Changing a nanobody's interface with human Cadherin-23

The target is a cadherin domain of human Cadherin-23: NSSEYSVAITELAQVGFALPLFIQVVDKDENLGLNSMFEVYLVGNNSHHFIISPTSVQGKADIRIRVAIPLDYETVDRYDFDLFANESVPDHVGYAKVKITLINENDNRPIF

The binder starts as this nanobody, numbered sequentially along its chain: QVQLQESGGGLVQPGGSLRLSCIASGRLSGIVAMGWFRQVPGKERTFVSGINVDNNSPYYVNSVKGRFTISRDRAKNTVYLQMNSLKPEDTAVYYCAAKDEYEESNYWGQGTQVTVSS

Computed backbone of the complex, before any changes:
Amino acid sequence: NSSEYSVAITELAQVGFALPLFIQVVDKDENLGLNSMFEVYLVGNNSHHFIISPTSVQGKADIRIRVAIPLDYETVDRYDFDLFANESVPDHVGYAKVKITLINENDNRPIF
Amino acid sequence: QVQLQESGGGLVQPGGSLRLSCIASGRLSGIVAMGWFRQVPGKERTFVSGINVDNNSPYYVNSVKGRFTISRDRAKNTVYLQMNSLKPEDTAVYYCAAKDEYEESNYWGQGTQVTVSS
């Protein structure tokens, strides 16, 4: 199962802001289902700028990616992450690409 | 509390078109995304399309790119899904969804049936 998610957010997004993405991880029916556990994690340069939750999932979950530190367009203006959902059985590995673009607030600052 | 109400589903032949509407009401200030999921009986609800409320940037699952278009009417708090070139595989109950920036669960509508058959 392969998907790509892309989103643009302002660099002024506060810590804790949930990305406006609908990401769902579900257990496939080929296993017992009720007791299937999988770990969800984000890989890529500067991945510590965001936090993903939940990271340990039973059955299914809606995944949230939240801003973890103050963002700065001048330092990093885009992120390209691999999102993995690994079950205890390797043939149940889910994968998606997550791309995040920052909007430079200086270009949109109001003038008084 | 957010309430979502879908409409626009129906029966259509392959190759046809439908436009779904989702009217949002309630406390909308924390909503960061709205979108559409679909569910075939006996299967999990799967993502179809979403839109970033702040900048109206759309997002699609690959299987509907080029055929479906999500849009938003800010004044009416309404999200639309224009579905063109419909296939029998698109047959499902379509649910509107809204994501709040701080709440753990998404908001869901009651669903609208789309049936594509000859």
């Amino acid at each position: 199962n392969s998907s790509e998610y892309s989103v643009a957010i302002t660099e002024l997004a506060q810590v804790g802001f949930a990305l406006p993405l609908f990401i769902q991880v579900v257990d496939k029916d080929e296993n017992l289902g009720l007791n299937s556990m999988f770990e969800v994690y984000l890989v890529g340069n500067n991945s510590h700028h965001f936090i993903i939750s939940p990271t340990s999932v039973q059955g299914k979950a809606d995944i949230r990616i939240r801003v973890a530190i103050p963002l700065d367009y001048e330092t990093v203006d885009r992120y390209d992450f691999d999102l993995f959902a690994n079950e205890s059985v390797p043939d149940h590995v889910g994968y998606a690409k997550v791309k995040i673009t920052l909007i430079n607030e200086n270009d949109n600052r109001p003038i008084f | 509390q957010v309430q979502l109400q879908e409409s626009g589903g129906g029966l259509v032949q392959p190759g046809g078109s439908l436009r779904l509407s989702c009217i949002a009401s309630g406390r909308l200030s924390g909503i960061v995304a709205m979108g559409w999921f679909r569910q075939v009986p006996g299967k999990e609800r799967t993502f179809v399309s979403g839109i970033n409320v702040d900048n109206n940037s759309p997002y699609y699952v690959n299987s509907v790119k080029g055929r479906f278009t999500i849009s938003r009417d800010r004044a009416k708090n309404t999200v639309y899904l224009q579905m063109n070139s419909l296939k029998p595989e698109d047959t499902a109950v379509y649910y509107c969804a809204a994501k709040d920036e701080y709440e753990e669960s998404n908001y869901w509508g009651q669903g609208t049936q789309v049936t594509v058959s000859s």

All structures and binding effects described here are computed, and none is measured.

The first variant changes the binder's V to A at position 32, Y to L at position 59 and E to R at position 104, and the modelled interface deteriorates sharply. In the starting design, V32 of CDR1 rests against target F17 and P20, Y59 of CDR2 grazes target S6, and the backbone of E104 in CDR3 hydrogen-bonds to target R64. The variant cannot be placed reliably. Repulsion between the new arginine and target R64 is one possible cause. The starting design remains the baseline.

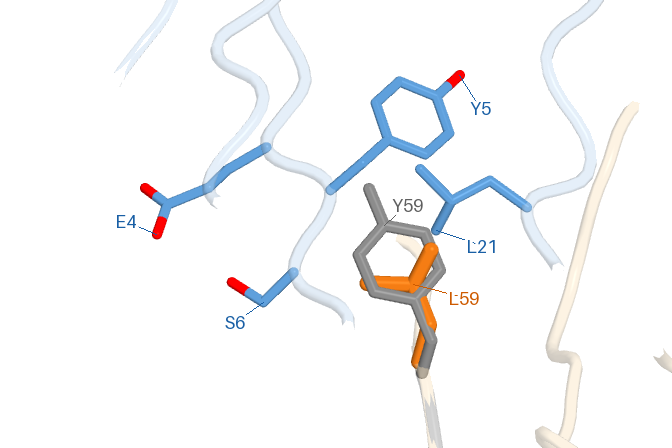
Y to L at position 59, overlaid on the baseline pose near target S6 and L21, with the old side chain gray, the new one orange and target residues blue. These views use one predicted model apiece and draw its polar contacts as dashes; only those that persist from model to model count as bonds in the text.

The calculation disfavors A to V at position 98, K to Q at position 99 and E to D at position 101, all in CDR3. Baseline A98 brushes target F22, while K99 lies against target F22 and R64 and hydrogen-bonds to the backbone of target L21. Binder E101 meets target F17 and R66. With no dependable pose for the variant, the fate of these contacts is unknown.

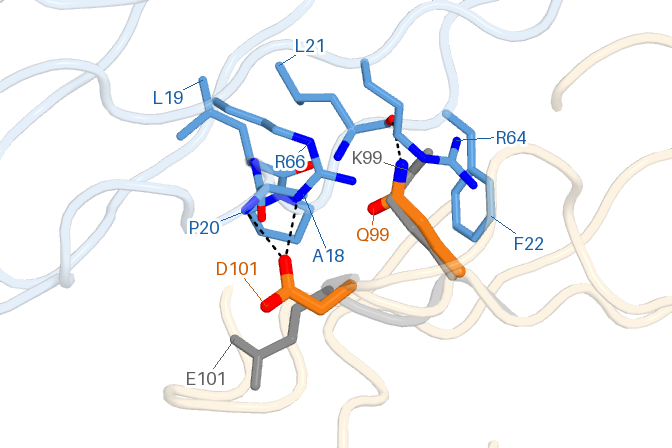
K to Q at position 99 and E to D at position 101, near target L21, F22, R64 and R66.

With E to N at position 101 and E to D at position 104, the modelled interface improves. Binder N101 keeps the contact with target F17 and the backbone hydrogen bond to target R66, and adds a bond to the backbone of target A18. Binder D104 keeps its backbone bond to target R64 and gains a salt bridge with target R66. An amide can donate a hydrogen bond where a carboxylate cannot, and the shorter acid may place its charge better. Both changes enter the baseline.

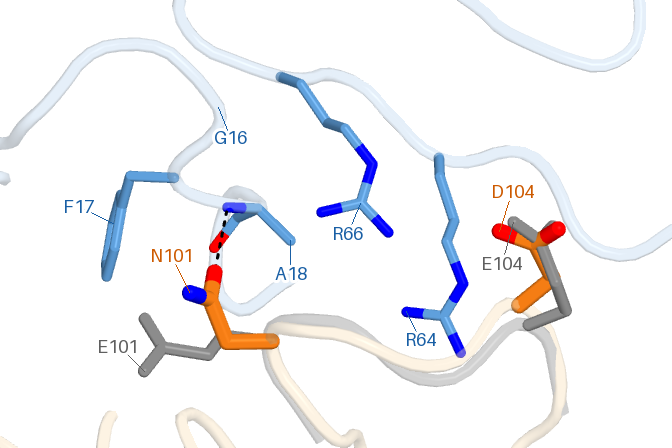
E to N at position 101 and E to D at position 104, with target F17, A18, R64 and R66.

Changing D to Y at position 100 and N to D at position 101 is disfavored by the calculation. Binder position 100 merely trades a glancing contact with target R64 for one with target A18. Binder D101 still bonds to target A18, but now backbone to backbone. Elsewhere, binder F47 and Y102 gain contacts while N55 loses its bond to target A8. The loss of the amide at 101 may matter, though the contacts give no clear verdict.

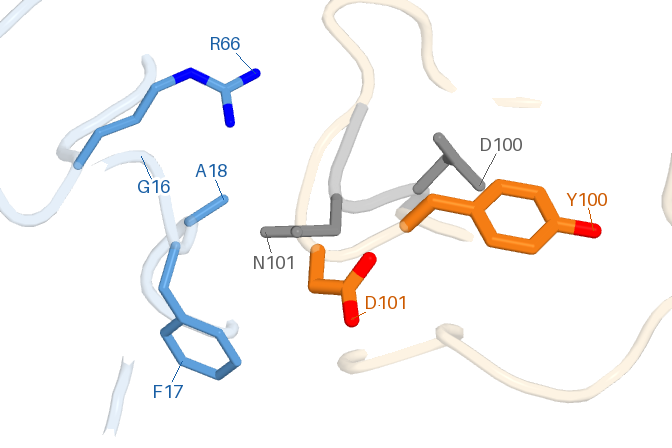
N to D at position 101 and D to Y at position 100, beside target F17, A18 and R66.

The modelled interface deteriorates greatly after D to G at position 104 and N to Q at position 106. In the baseline, D104 pairs with target R66, and N106 touches target F22 and hydrogen-bonds to target R64. No trustworthy pose emerges, but glycine cannot form a salt bridge and may loosen CDR3, while the longer glutamine may misplace its amide.

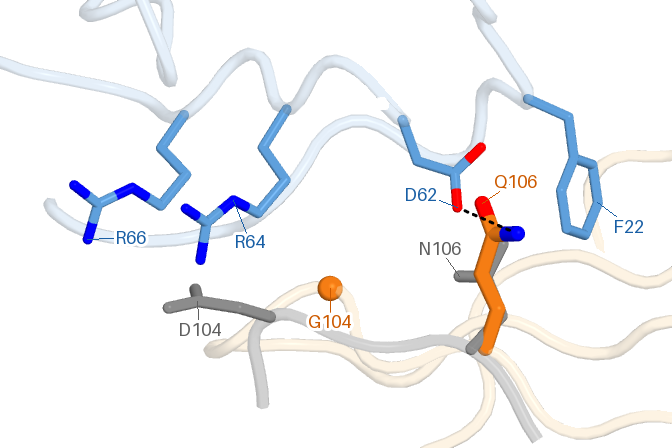
N to Q at position 106 and D to G at position 104, near target F22, D62, R64 and R66.

Next come N to W at position 52 and K to V at position 99, a pair the calculation strongly disfavors. Baseline N52, in CDR2, sits against target P20 and bonds to the backbone of target A8, while K99 reaches target L21, F22 and R64. The variant's placement is uncertain. Tryptophan may be too bulky, or valine too short to span lysine's contacts.

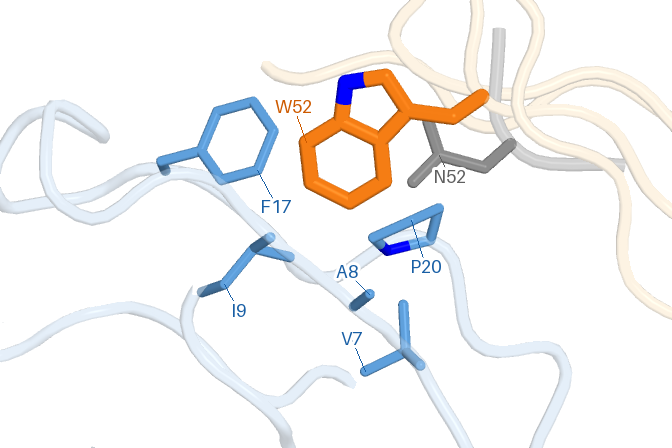
N to W at position 52, near target A8, F17 and P20.

Combining G to Y at position 35, N to V at position 55 and N to L at position 106 makes the modelled interface deteriorate severely. Baseline G35 lies at the edge of target F22, and N55 and N106 hydrogen-bond to target A8 and R64 respectively. The model finds no convincing arrangement. A tyrosine could crowd target F22, and neither valine nor leucine can make side-chain hydrogen bonds.

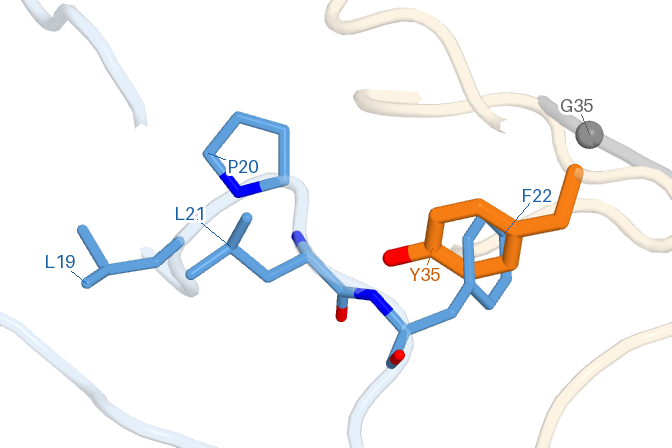
G to Y at position 35, overlaid on the baseline pose near target P20, L21 and F22.

A variant with V to A at position 32, N to V at position 52 and K to L at position 99 comes out about level with the baseline. Binder L99 nestles against target P20, F22 and R64, giving up lysine's hydrogen bond but removing a positive charge beside that arginine. Meanwhile, binder A32 only skims the target, positions 52 and 55 lose their bonds to target A8, and D104 loses its bond to target R64. Gains and losses may cancel, and the baseline is unchanged.

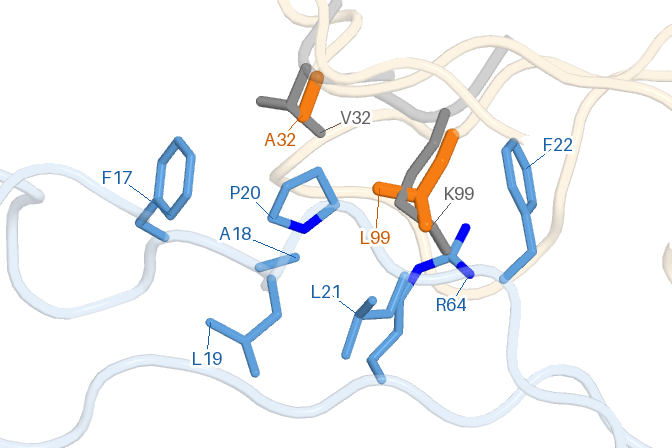
K to L at position 99 and V to A at position 32, with target F17, P20, F22 and R64.

For Y to V at position 59 with D to N at position 100, the modelled interface deteriorates. In the current baseline, Y59 hydrogen-bonds to the backbone of target P20 and leans on target L21. Valine lacks both the reach and the hydroxyl, and only grazes target S6. Binder N100 gains a backbone bond to target R64, apparently too little to compensate.

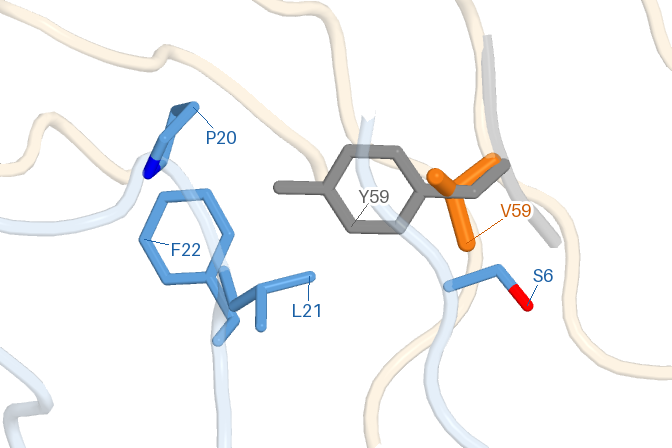
Y to V at position 59, near target S6, P20 and L21.

The calculation heavily disfavors A to V at position 98 together with N to K at position 101. Baseline A98 has little contact with the target, whereas N101 engages target F17, A18 and R66. The variant has no reliable pose. Lysine could be repelled by target R66, but V98 also appeared in an earlier disfavored variant and may share the blame.

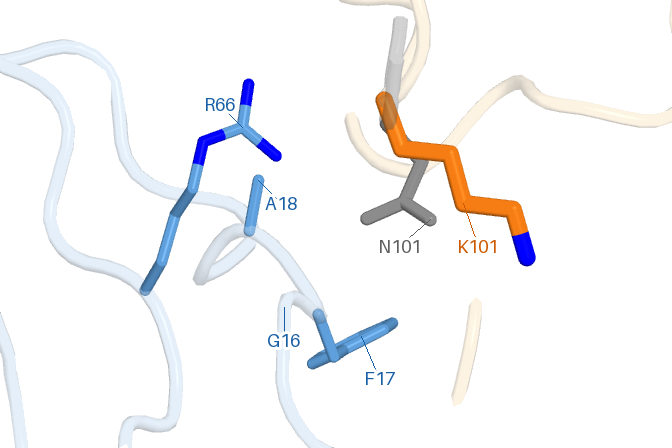
N to K at position 101, overlaid on the baseline pose beside target F17, A18 and R66.

Changing E to D at position 103, D to L at position 104 and S to L at position 105 causes a large deterioration of the modelled interface. All three baseline residues hydrogen-bond to target R64 through their backbones, and D104 also pairs with target R66. The new complex is poorly defined. Leucine at 104 removes the charge, and the changes together may reshape this stretch of CDR3.

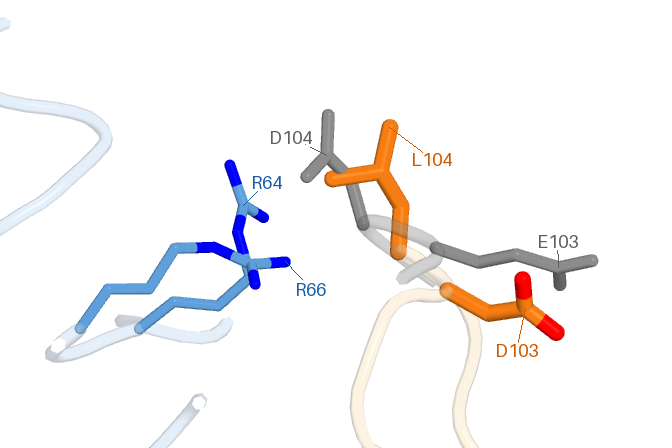
E to D at position 103 and D to L at position 104, with target R64 and R66.

The variant carrying A to Y at position 97 and N to S at position 101 is strongly disfavored. Baseline A97, at the base of CDR3, sits against target F22, and N101 bonds to target A18. Without a credible pose, the explanation is tentative: tyrosine may fill the space that target F22 needs, and serine may fall short of asparagine's partner.

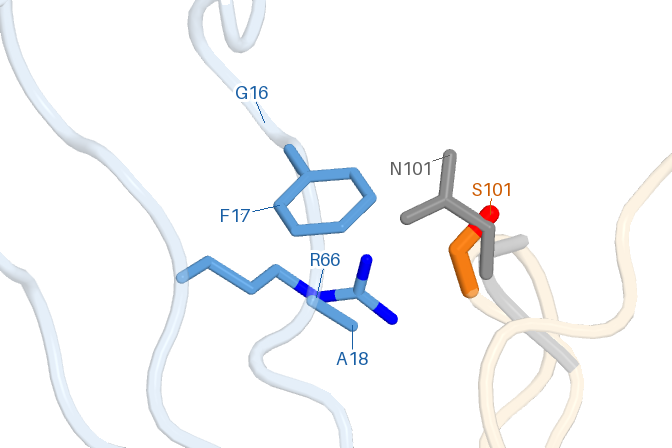
N to S at position 101, overlaid on the baseline pose near target F17, A18 and R66.

After V to W at position 32 and N to Y at position 55, the modelled interface deteriorates steeply. Baseline V32 fits against target F17 and P20, and N55 bonds to the backbone of target A8. The model cannot settle on a placement, perhaps because one or both aromatic side chains are too large for these sites.

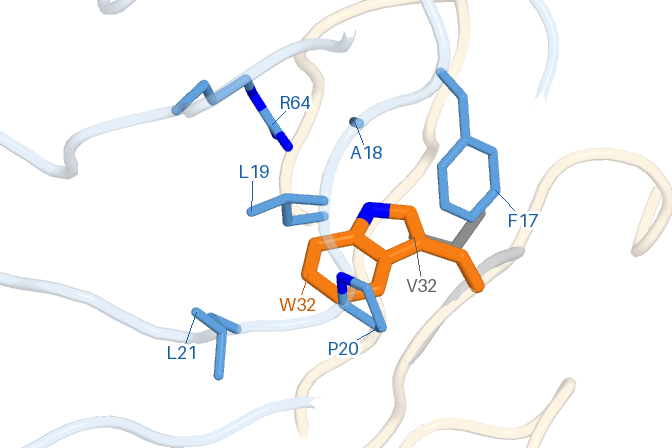
V to W at position 32, overlaid on the baseline pose near target F17, A18 and P20.

The calculation favors V to W at position 53, K to I at position 99 and E to A at position 103. Binder I99 lies across target P20, L21, F22 and R64. As with leucine earlier, a nonpolar side chain plausibly suits this greasy patch and avoids lysine's repulsion from the arginine. The backbone of binder A103 now bonds to target R66 as well as R64, while position 53 has no consistent contact before or after. Elsewhere, binder Y59 reaches target F22 and N106 gains a backbone bond to target D62, although N52 and N55 lose their bonds to target A8. No single change can be credited, and all three join the baseline.

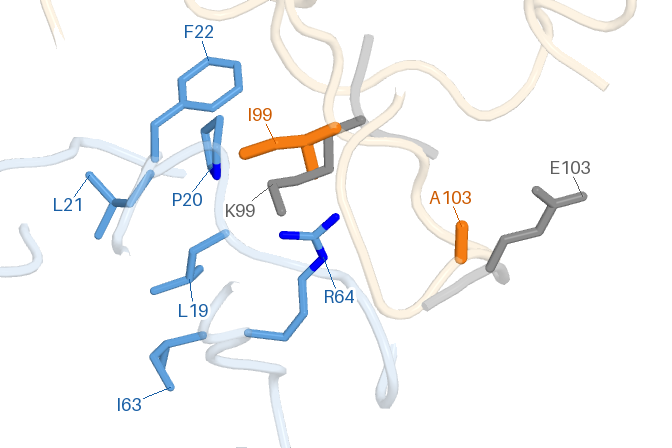
K to I at position 99 and E to A at position 103, with target P20, L21, F22 and R64.

With A to I at position 97 and S to N at position 105, the modelled interface deteriorates greatly. Baseline A97 touches target F22, while S105 rests on target D62 and bonds through its backbone to target R64. The variant yields no dependable pose. Both changes enlarge small residues, so crowding is a reasonable guess.

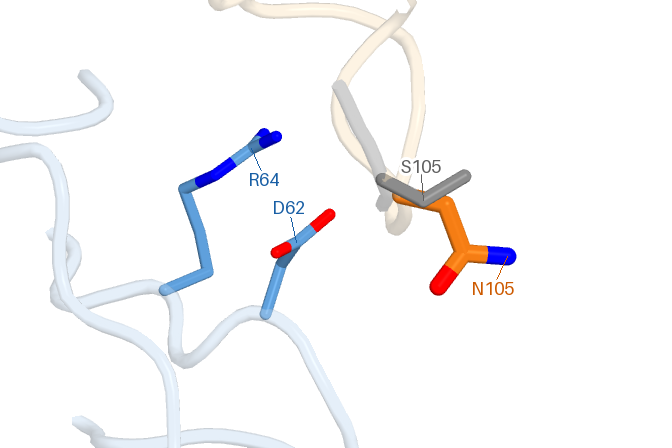
S to N at position 105, beside target D62 and R64.

Changing L to T at position 28 and N to I at position 55 improves the modelled interface. Binder N55 has by now only a faint contact with target A8, whereas isoleucine settles against both A8 and I103 of the target. Binder N52 also regains its bond to target A8, though Y59 leaves target F22. Position 28, in CDR1, makes no lasting contact in either form, so the new nonpolar packing is the likelier cause. Both changes are carried forward.

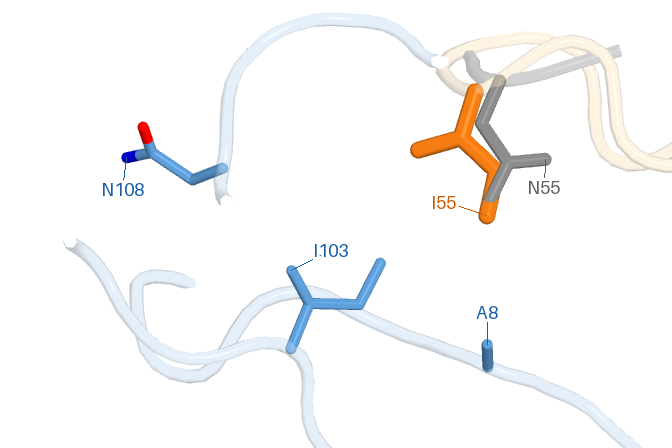
N to I at position 55, near target A8, I103 and N108.

Together, I to S at position 55, N to G at position 56 and N to P at position 101 are strongly disfavored. Binder S55 loses isoleucine's packing, and position 56 still has no steady contact. Binder P101 touches target F17 and A18 but cannot donate a hydrogen bond. The pose shifts, with binder N52 losing its hold on target A8 and P20, and Y59 its bond to target P20. Weakening two loops at once may explain the movement.

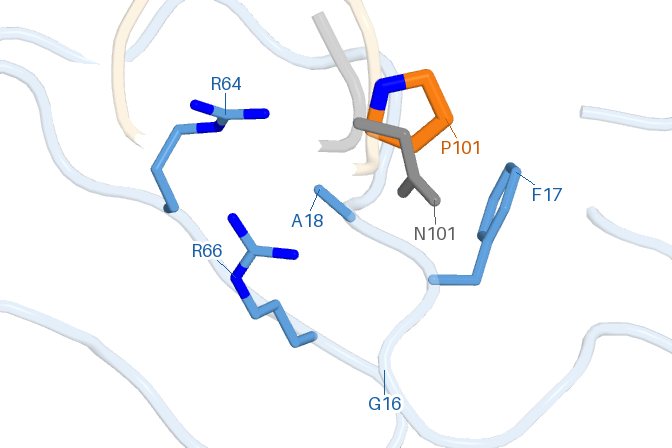
N to P at position 101, with target F17, A18 and R66.

The modelled interface deteriorates sharply with V to L at position 32 and D to F at position 104. Binder L32 still meets target F17 but exchanges target P20 for A18. Binder F104 loses the salt bridge to target R66 and only brushes target R64. Every variant without an acid at 104 fares far worse, which suggests that the charge matters, although each carries other changes too.

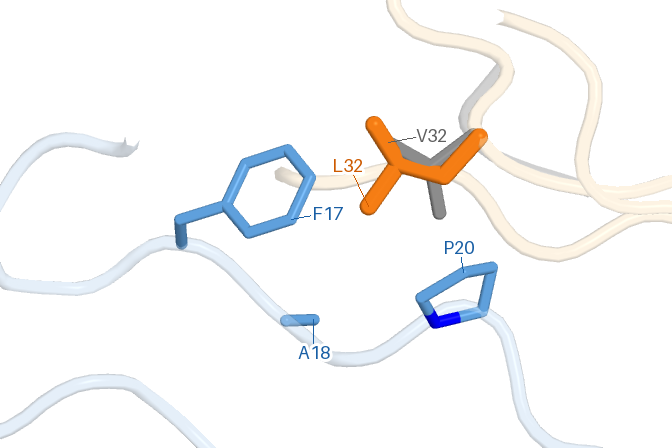
V to L at position 32, near target F17, A18 and P20.

The best design carries T28, W53, I55, I99, N101, A103 and D104. The calculation favors it greatly over the start and models its interface with confidence. Its sequence is: QVQLQESGGGLVQPGGSLRLSCIASGRTSGIVAMGWFRQVPGKERTFVSGINWDINSPYYVNSVKGRFTISRDRAKNTVYLQMNSLKPEDTAVYYCAAIDNYADSNYWGQGTQVTVSS

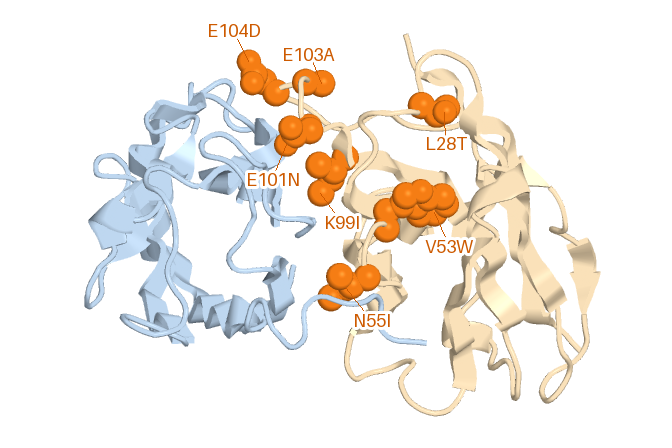
The whole final complex, with the target pale blue, the binder pale orange and the side chains that differ from the start as orange spheres.

The predictions favor a binder that covers target F17, P20, L21 and F22 with closely fitting nonpolar side chains. Binder V32 and A33 meet this loop, framework F37 and F47 join the small A97 around target F22, and I99 stretches from target P20 to R64. In CDR2, the preferred combination is isoleucine at 55 against target A8 and I103, with N52 and Y59 hydrogen-bonding to the target backbone.

In the rest of CDR3, the predictions favor an amide at 101 for the backbone of target A18 and a short acid at 104 for target R66. Small residues at 103 and 105 offer their backbones to target R64, and N106 bonds to target D62 and R64. The changes to avoid appear to be added bulk at 32, 35, 52, 97 or 105, positive charge near the target's two arginines, and loss of the acid at 104 or the tyrosine at 59. Because every variant combines changes, each of these preferences remains an inference about predicted binding.